Redesigning a minibinder for an ArsR/SmtB family regulator

The target was a metalloregulator ArsR/SmtB family transcription factor from Bifidobacterium mongoliense.

Target sequence: MLSAMGDPVRQRILEMLSRGRRSAGTIARTLDMKPPAVSHHLRKLREAGLIVGIRNGNEILYRLNVTVIEEVSIYLGELARSLQRTEGKRRQ

Starting minibinder sequence: SLEEIFAEFRRRYEAFSRSIRRDRRRKKRGGKRISPKTLRQFRRLVALYDKVNRVARKAGAFSPDSESFRLLLLLALDFFRIVAELLALAA

Predicted complex (target, then binder):
Amino acid sequence: MLSAMGDPVRQRILEMLSRGRRSAGTIARTLDMKPPAVSHHLRKLREAGLIVGIRNGNEILYRLNVTVIEEVSIYLGELARSLQRTEGKRRQ
Amino acid sequence: SLEEIFAEFRRRYEAFSRSIRRDRRRKKRGGKRISPKTLRQFRRLVALYDKVNRVARKAGAFSPDSESFRLLLLLALDFFRIVAELLALAA
């Protein structure tokens, strides 16, 4: 999940989807990327649960998974607090 | 307000970025890994991040179509980068 969010291209995709649902084709055109490269990133994001595909006729529109993004935000805070404890012990 | 919290987060992120760059230069020369200043800035960023999430939930900002949700996502991505930078320095 966190590794999926760390890639700069996937971060740009997430930012784009924050503005609304997008097809893979629109994402590819907007990012000036080849379709297979975009499909790779979308698969990684979907496998991590960060996005959901919604059938719209003969195409799939992608949107953010708000619940999972919220969960990741909480987990990121917990990880950050763990780092504070680890670095605090080193300073003892 | 949410706008004030975002502005403070940005200021602290800039201070953190300067401090962690100094720490990286020292680490390359065999110095200490993480300075107390960098840890203080990190703690403040964590507190602000938690506060933004609490304020945004009360305001209903987690709707996928809201401007506030977009801003929260951007903040979360920045915070992810901050955590990743600290982890990389600590290694």
């Amino acid at each position: 999940m966190l590794s999926a969010m760390g890639d700069p291209v996937r971060q740009r995709i997430l930012e784009m989807l924050s503005r609304g649902r997008r097809s893979a084709g629109t994402i590819a055109r907007t990012l000036d990327m080849k379709p297979p490269a975009v499909s790779h990133h979308l698969r990684k994001l979907r496998e991590a649960g960060l996005i959901v595909g919604i059938r719209n006729g003969n195409e799939i529109l992608y949107r953010l998974n708000v619940t999972v993004i919220e969960e990741v935000s909480i987990y990121l805070g917990e990880l950050a607090r763990s780092l504070q404890r680890t670095e605090g012990k080193r300073r003892q | 307000s949410l706008e004030e919290i975002f502005a403070e987060f940005r200021r602290r992120y800039e201070a953190f970025s300067r401090s962690i760059r100094r720490d990286r230069r020292r680490k390359k020369r065999g110095g200490k890994r993480i300075s107390p200043k960098t840890l203080r800035q990190f703690r403040r960023l964590v507190a602000l991040y938690d506060k933004v999430n609490r304020v945004a939930r009360k305001a209903g900002a987690f709707s996928p179509d809201s401007e506030s949700f977009r801003l929260l996502l951007l903040l979360a991505l920045d915070f992810f980068r901050i955590v990743a930078e600290l982890l990389a320095l600590a290694a």

All structures and binding effects described here were computed rather than measured, and however plausible, they remain predictions.

The first mutant carried Leu77Ile in the binder's third helix, where the leucine packed against the target's Gln11 and Glu15. It was predicted to bind worse, and the starting sequence remained the working design. No reliable complex emerged. Isoleucine branches nearer the backbone than leucine, which may have spoiled the fit.

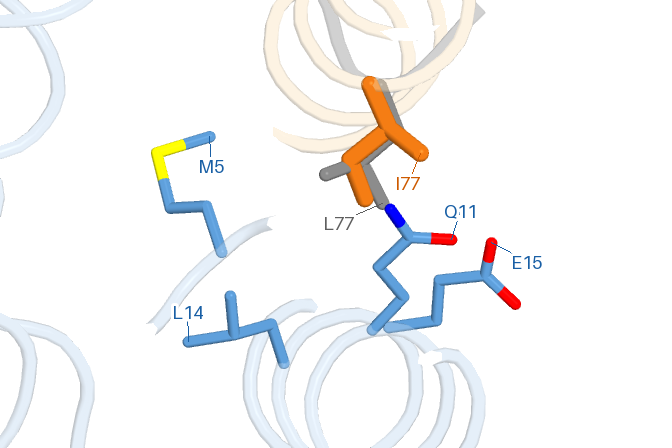
Leu77Ile is shown near the target's Met5, Gln11, Leu14 and Glu15, with the old side chain gray, the new one orange and target residues blue. Each close-up shows one of several predicted models, with close polar atoms joined by dashes; the text goes by what most predictions agree on, which may be fewer bonds.

Arg43Pro replaced a second-helix residue that lay against the target's Gln84. Predicted affinity was far lower, and the binder could not be placed with confidence. Proline lacks a backbone amide hydrogen and probably disrupted the helix.

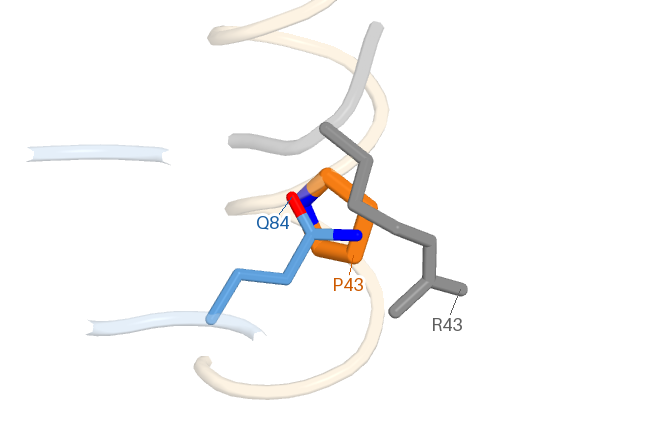
Arg43Pro is shown beside the target's Gln84.

Arg70Gln was paired with Leu77His. The binder's Arg70 touched the target's Ser18 and similarly charged Arg19, while Leu77 met its Gln11 and Glu15. The calculation strongly disfavored the pair and gave no dependable pose. Any relief of charge repulsion may have been outweighed by losing the leucine.

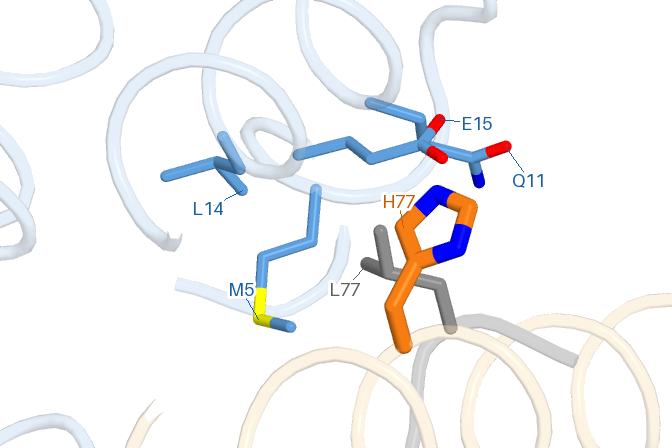
Leu77His is shown with the target's Met5, Gln11, Leu14 and Glu15.

Leu39Ile and Leu74Gln altered a second-helix contact with the target's Glu87 and Arg91 and a third-helix contact with its Glu15. This mutant was expected to be a weaker binder. Its placement was uncertain, and neither change could be singled out.

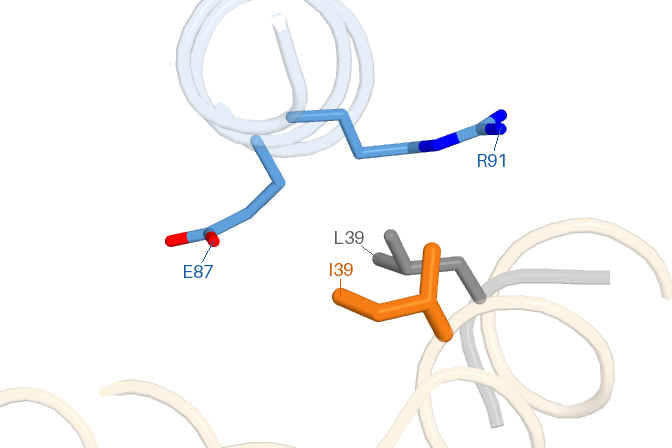
Leu39Ile is shown near the target's Glu87 and Arg91.

The next mutant combined Arg43Met, beside the target's Gln84, with Leu73Ile, where the third helix packed on the target's Leu14 and Ile69. The changes were predicted to weaken binding. No trustworthy pose was obtained, although isoleucine may have fitted this hydrophobic patch less well than leucine.

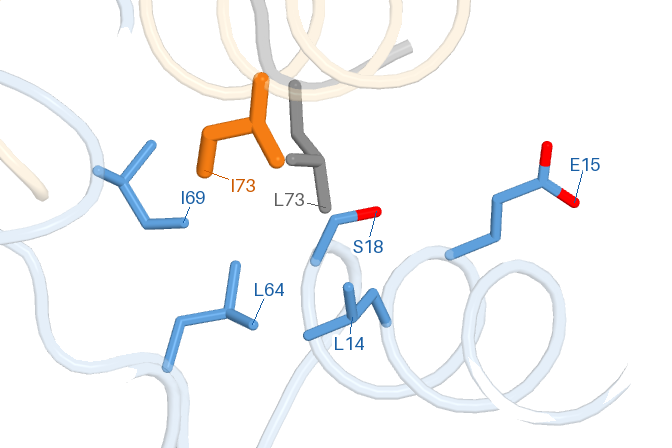
Leu73Ile is shown among the target's Leu14, Glu15, Ser18, Leu64 and Ile69.

Arg33Gly, Tyr49Phe and Arg70Phe were made together. The two arginines, in a loop and the third helix, lay near the target's Arg90 and Arg19, respectively. Tyr49, in the second helix, hydrogen-bonded to the backbone of the target's Ser73 and packed on its Ser73, Leu76 and Gly77. The mutant was predicted to bind much worse, with no settled pose. Losing the tyrosine hydroxyl was one plausible cause, though losing two charges could also have mattered.

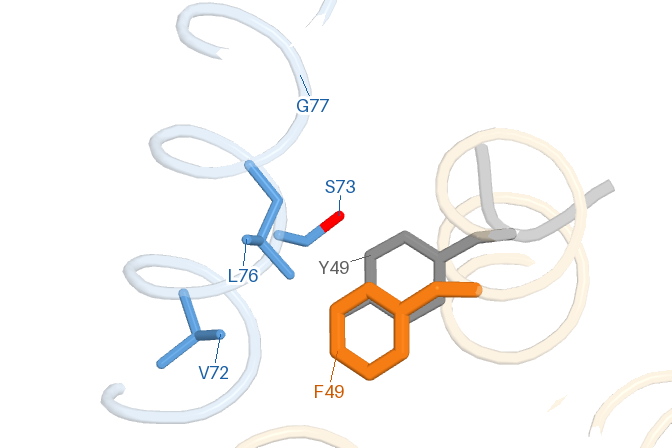
Tyr49Phe is shown with the target's Val72, Ser73, Leu76 and Gly77.

Ser35Arg changed a loop residue with no lasting target contact, and Phe69Arg replaced a third-helix ring resting on the target's Leu64, Val66 and Ile69. Predicted affinity was lower, and the docking was uncertain. A charged group was probably ill suited to those three hydrocarbon side chains.

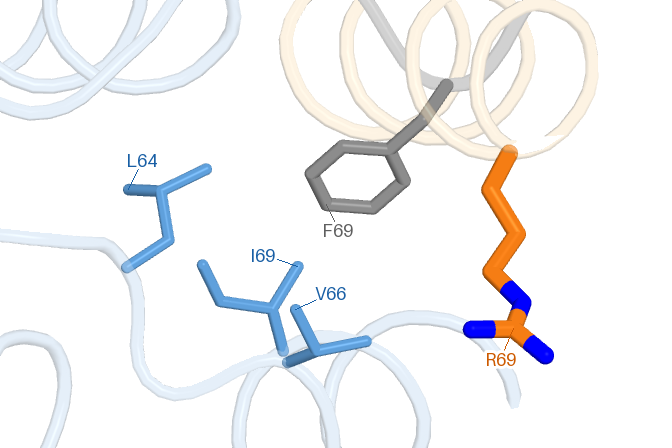
Phe69Arg is shown against the target's Leu64, Val66 and Ile69.

Pro36Ala and Val46Leu both lay in the second helix, where the proline touched the target's Arg91 and the valine its Ala80 and Gln84. The pair was disfavored by the calculation, which found no convincing complex. Leucine may have been too long for the space at position 46.

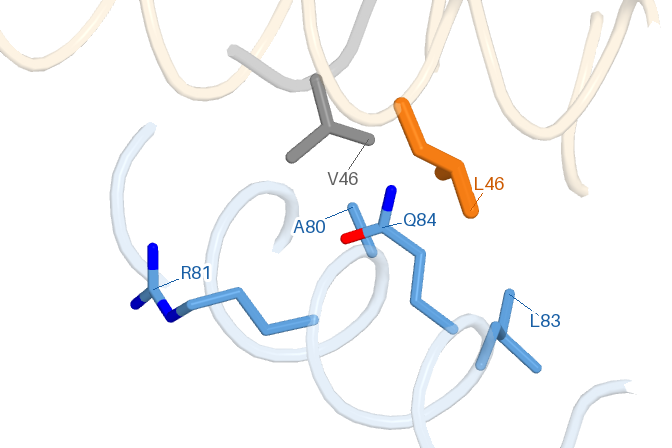
Val46Leu is shown near the target's Ala80, Arg81, Leu83 and Gln84.

Leu73Arg and Leu77Tyr replaced the leucine on the target's Leu14 and Ile69 and the one on its Gln11 and Glu15. The mutant was expected to be a far weaker binder and had no reliable pose. Added charge and bulk probably disturbed this face of the third helix.

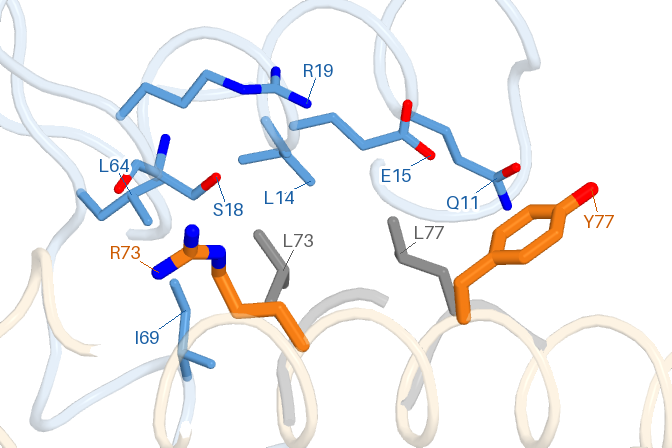
Leu73Arg and Leu77Tyr are overlaid on the working design's pose, with the target's Gln11, Leu14, Glu15, Ser18, Arg19, Leu64 and Ile69.

Val83Tyr changed a third-helix residue that packed against the target's Leu79. It was predicted to weaken binding. The model gave no clear placement, perhaps because the ring needed more room than the valine had occupied.

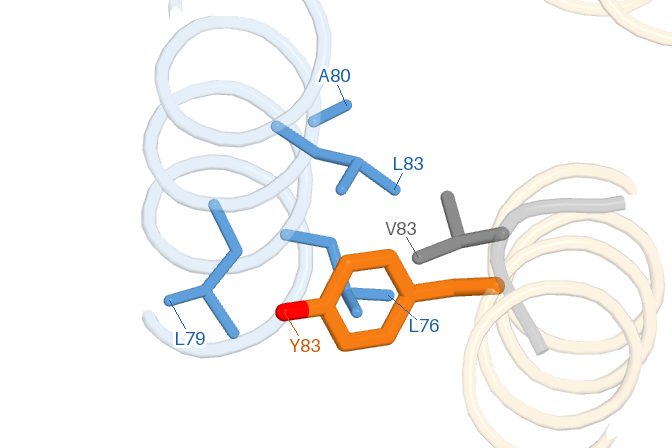
Val83Tyr is shown with the target's Leu76, Leu79, Ala80 and Leu83.

Leu39Asp, Arg43His and Tyr49His altered second-helix contacts with the target's Glu87 and Arg91, its Gln84, and its Ser73, Leu76 and Gly77, respectively. Predicted affinity was about the same, so the working design was retained. In the binder, Asp39 made no steady contact and His43 still touched the target's Gln84. His49 bonded to both backbone and side chain of the target's Ser73, and the binder's Asn53 also bonded to that serine. These polar gains may have offset lost packing.

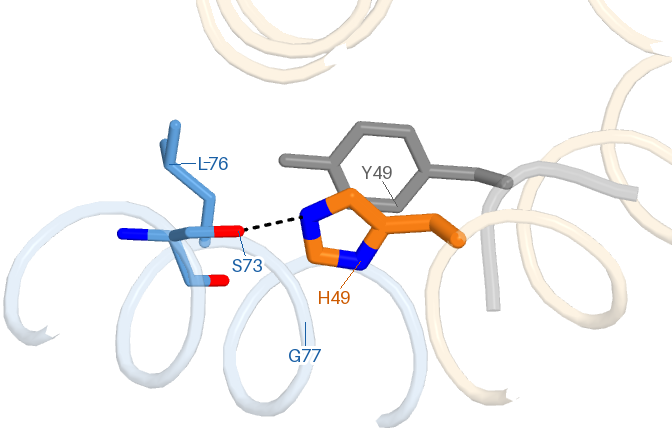
Tyr49His is shown beside the target's Ser73, Leu76 and Gly77.

Pro36Arg replaced the proline touching the target's Arg91, and Phe80Tyr replaced a third-helix ring packed on its Leu2, Gly6 and Leu76. This mutant was predicted to bind better and became the working design. The new Arg36 had no persistent contact, but Tyr80 stayed on the target's Leu2 and Gly6 and hydrogen-bonded to the Leu2 backbone. The binder's Asn53 and Phe62 backbone gained bonds to the target's Ser73 and Glu70, respectively. The added hydroxyl was a plausible contributor, although it was not tested alone.

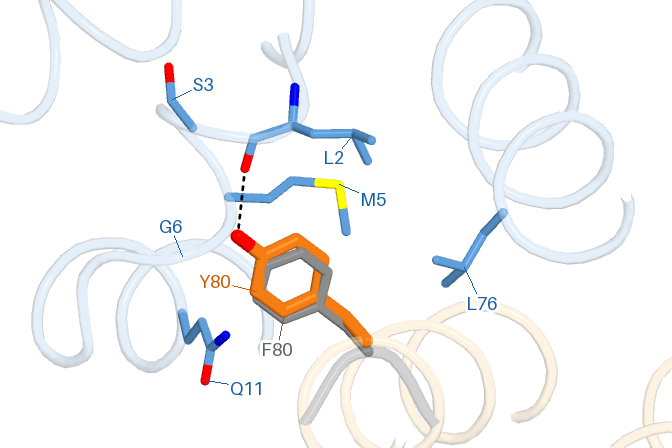
Phe80Tyr is shown with the target's Leu2, Ser3, Met5, Gly6, Gln11 and Leu76.

Arg43Trp and Leu74Lys were then introduced at the contacts with the target's Gln84 and Glu15. Predicted affinity was much lower, and the pair was dropped. Without a credible pose the cause was unclear, though tryptophan may have crowded the neighboring target helix.

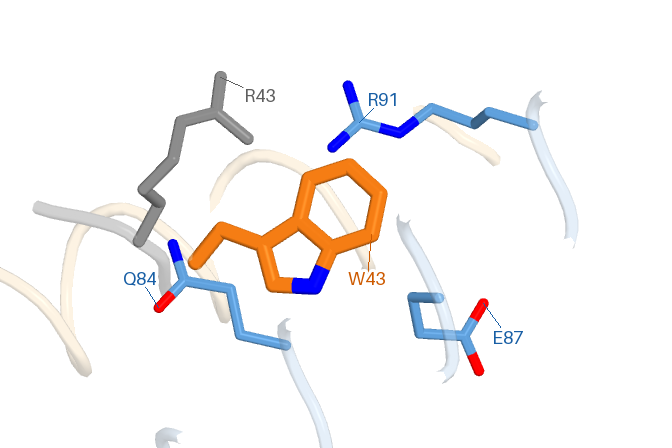
Arg43Trp is shown near the target's Gln84, Glu87 and Arg91.

Leu74Lys, again at the target's Glu15, was next combined with Leu86Phe, at a third-helix position touching the target's Leu83. The calculation favored this mutant, and both changes were carried forward. The binder's Lys74 only grazed the glutamate, whereas Phe86 covered the target's Leu83 and reached its Glu87. The broader ring may have improved packing. Since Lys74 was tolerated here, tryptophan was the likelier liability in the preceding mutant.

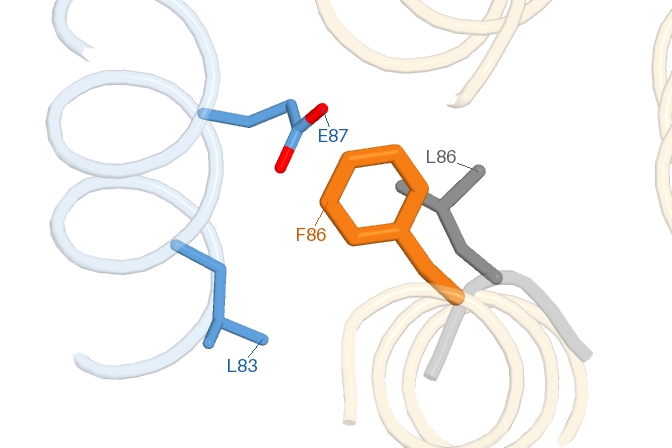
Leu86Phe is shown against the target's Leu83 and Glu87.

Arg43Ser and Asp50Gln changed two second-helix residues, the first touching the target's Gln84 and the second forming a salt bridge with its Arg81. The mutant was expected to be a stronger binder and became the working design. Ser43 kept the glutamine contact, while Gln50 gave up the salt bridge and settled on the target's Gly77. The binder's Tyr49 and Asn53 regained bonds to the target's Ser73 that had lapsed in the previous step. Better seating of the helix may have repaid the lost charge pair.

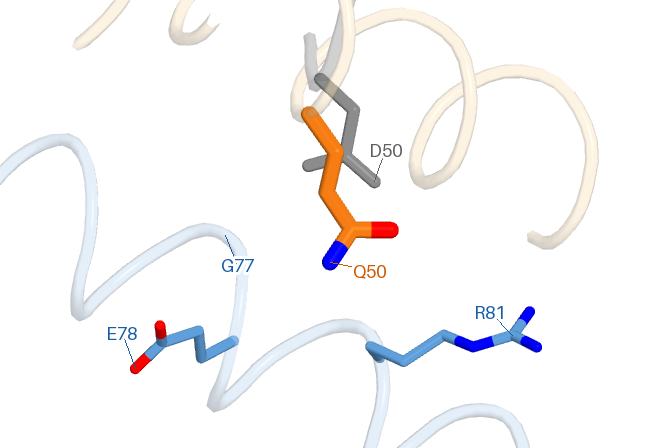
Asp50Gln is shown with the target's Gly77, Glu78 and Arg81.

Gln50Ala, Val55Arg and Phe79Lys followed. Gln50 lay on the target's Gly77, Val55 in the second helix had no steady contact, and Phe79 in the third packed on the target's Leu76 and Ala80. The changes were predicted to weaken binding greatly and were discarded. Neither Ala50 nor Arg55 held a contact. Lys79 bonded to the target's Ser73, while the binder's Tyr49 lost its bonds to that serine and Asn53 lost its bond to the serine's backbone. The lysine may have displaced these partners while providing less hydrophobic cover.

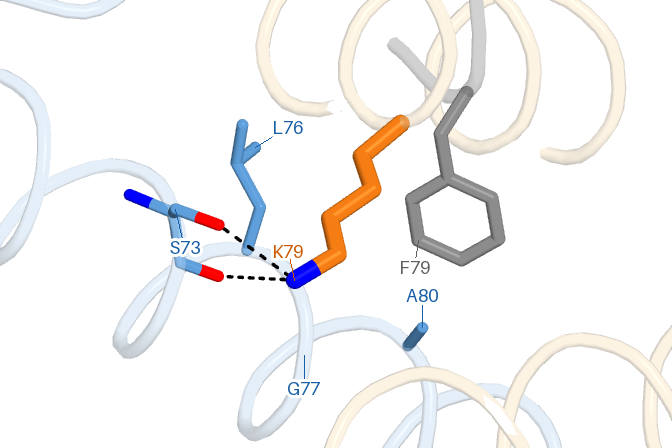
Phe79Lys is shown with the target's Ser73, Leu76, Gly77 and Ala80.

Val46Thr altered a residue now packed on the target's Ala80 and Arg81. Predicted affinity was higher, and the change was kept. Threonine made the same contacts, and small gains and losses elsewhere did not clearly explain the result. It may have preserved valine's shape while better suiting a partly polar site.

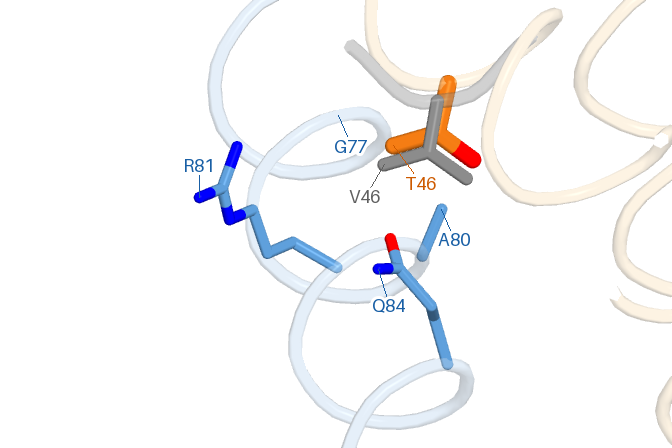
Val46Thr is shown near the target's Gly77, Ala80, Arg81 and Gln84.

Ala47Asp, Phe69Leu and Ala76Thr were made together. Ala47, in the second helix, had no regular contact. In the third helix, Phe69 lay on the target's Leu64, Val66 and Ile69, and Ala76 brushed its Ser73 and Leu76. The mutant was predicted to bind better and became the working design. Asp47 formed a salt bridge with the target's Arg81, Thr76 hydrogen-bonded to its Ser73, and Leu69 retained only its Leu64. The new polar pairs probably outweighed the reduced packing, though no change was isolated.

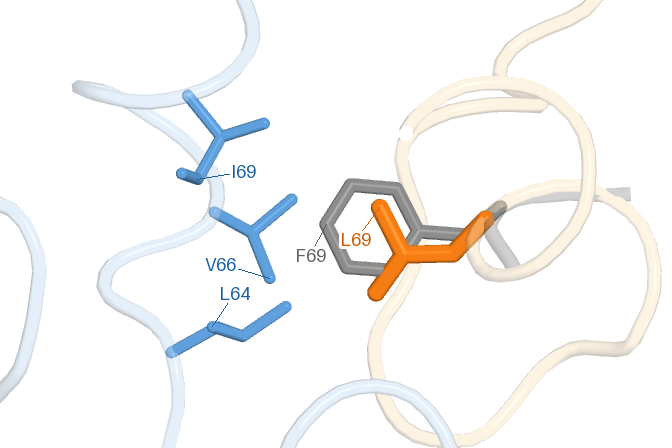
Phe69Leu is shown against the target's Leu64, Val66 and Ile69.

Arg70Val replaced the binder arginine lying against the target's Arg19. Predicted affinity was essentially unchanged, and the change was not adopted. Valine packed on the target's Ser18 and Arg19, suggesting that the like charges had cost little.

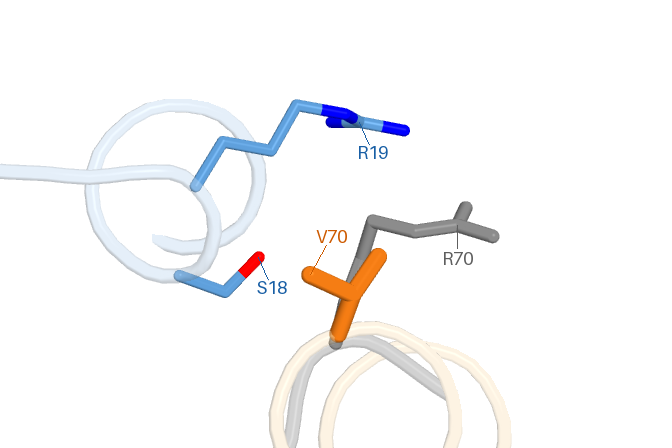
Arg70Val is shown beside the target's Ser18 and Arg19.

The best design thus carried Pro36Arg, Arg43Ser, Val46Thr, Ala47Asp, Asp50Gln, Phe69Leu, Leu74Lys, Ala76Thr, Phe80Tyr and Leu86Phe. It was predicted to bind far better than the starting design, with a confidently modelled interface.

Final sequence: SLEEIFAEFRRRYEAFSRSIRRDRRRKKRGGKRISRKTLRQFSRLTDLYQKVNRVARKAGAFSPDSESLRLLLKLTLDFYRIVAEFLALAA

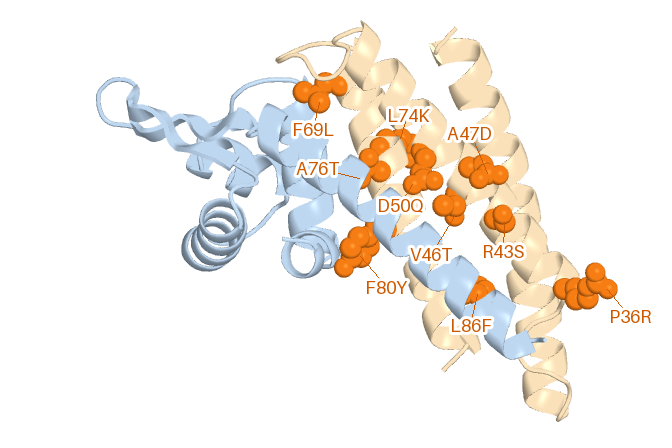
The final complex is shown with the target pale blue, the binder pale orange and side chains that differ from the start as orange spheres.

Overall, the predictions favored a hydrophobic third-helix face on the binder: Leu69 on the target's Leu64, Leu73 on its Leu14 and Ile69, Leu77 on its Gln11 and Glu15, Phe79 on its Leu76 and Ala80, and Phe86 on its Glu87. They also favored polar partners, with Tyr80 bonding to the backbone of the target's Leu2, Tyr49, Asn53 and Thr76 to its Ser73, and Gln50 to the backbone of its Gly77. Small Ser43 and Thr46 and acidic Asp47 surrounded the target's Arg81.

The calculations disfavored proline at binder position 43, isoleucine at 77 and tyrosine at 83. Mutants with positive charge at 69, 73 or 79, tryptophan at 43, leucine at 46 or phenylalanine at 49 were also disfavored, but those warnings were less certain because each came with other changes.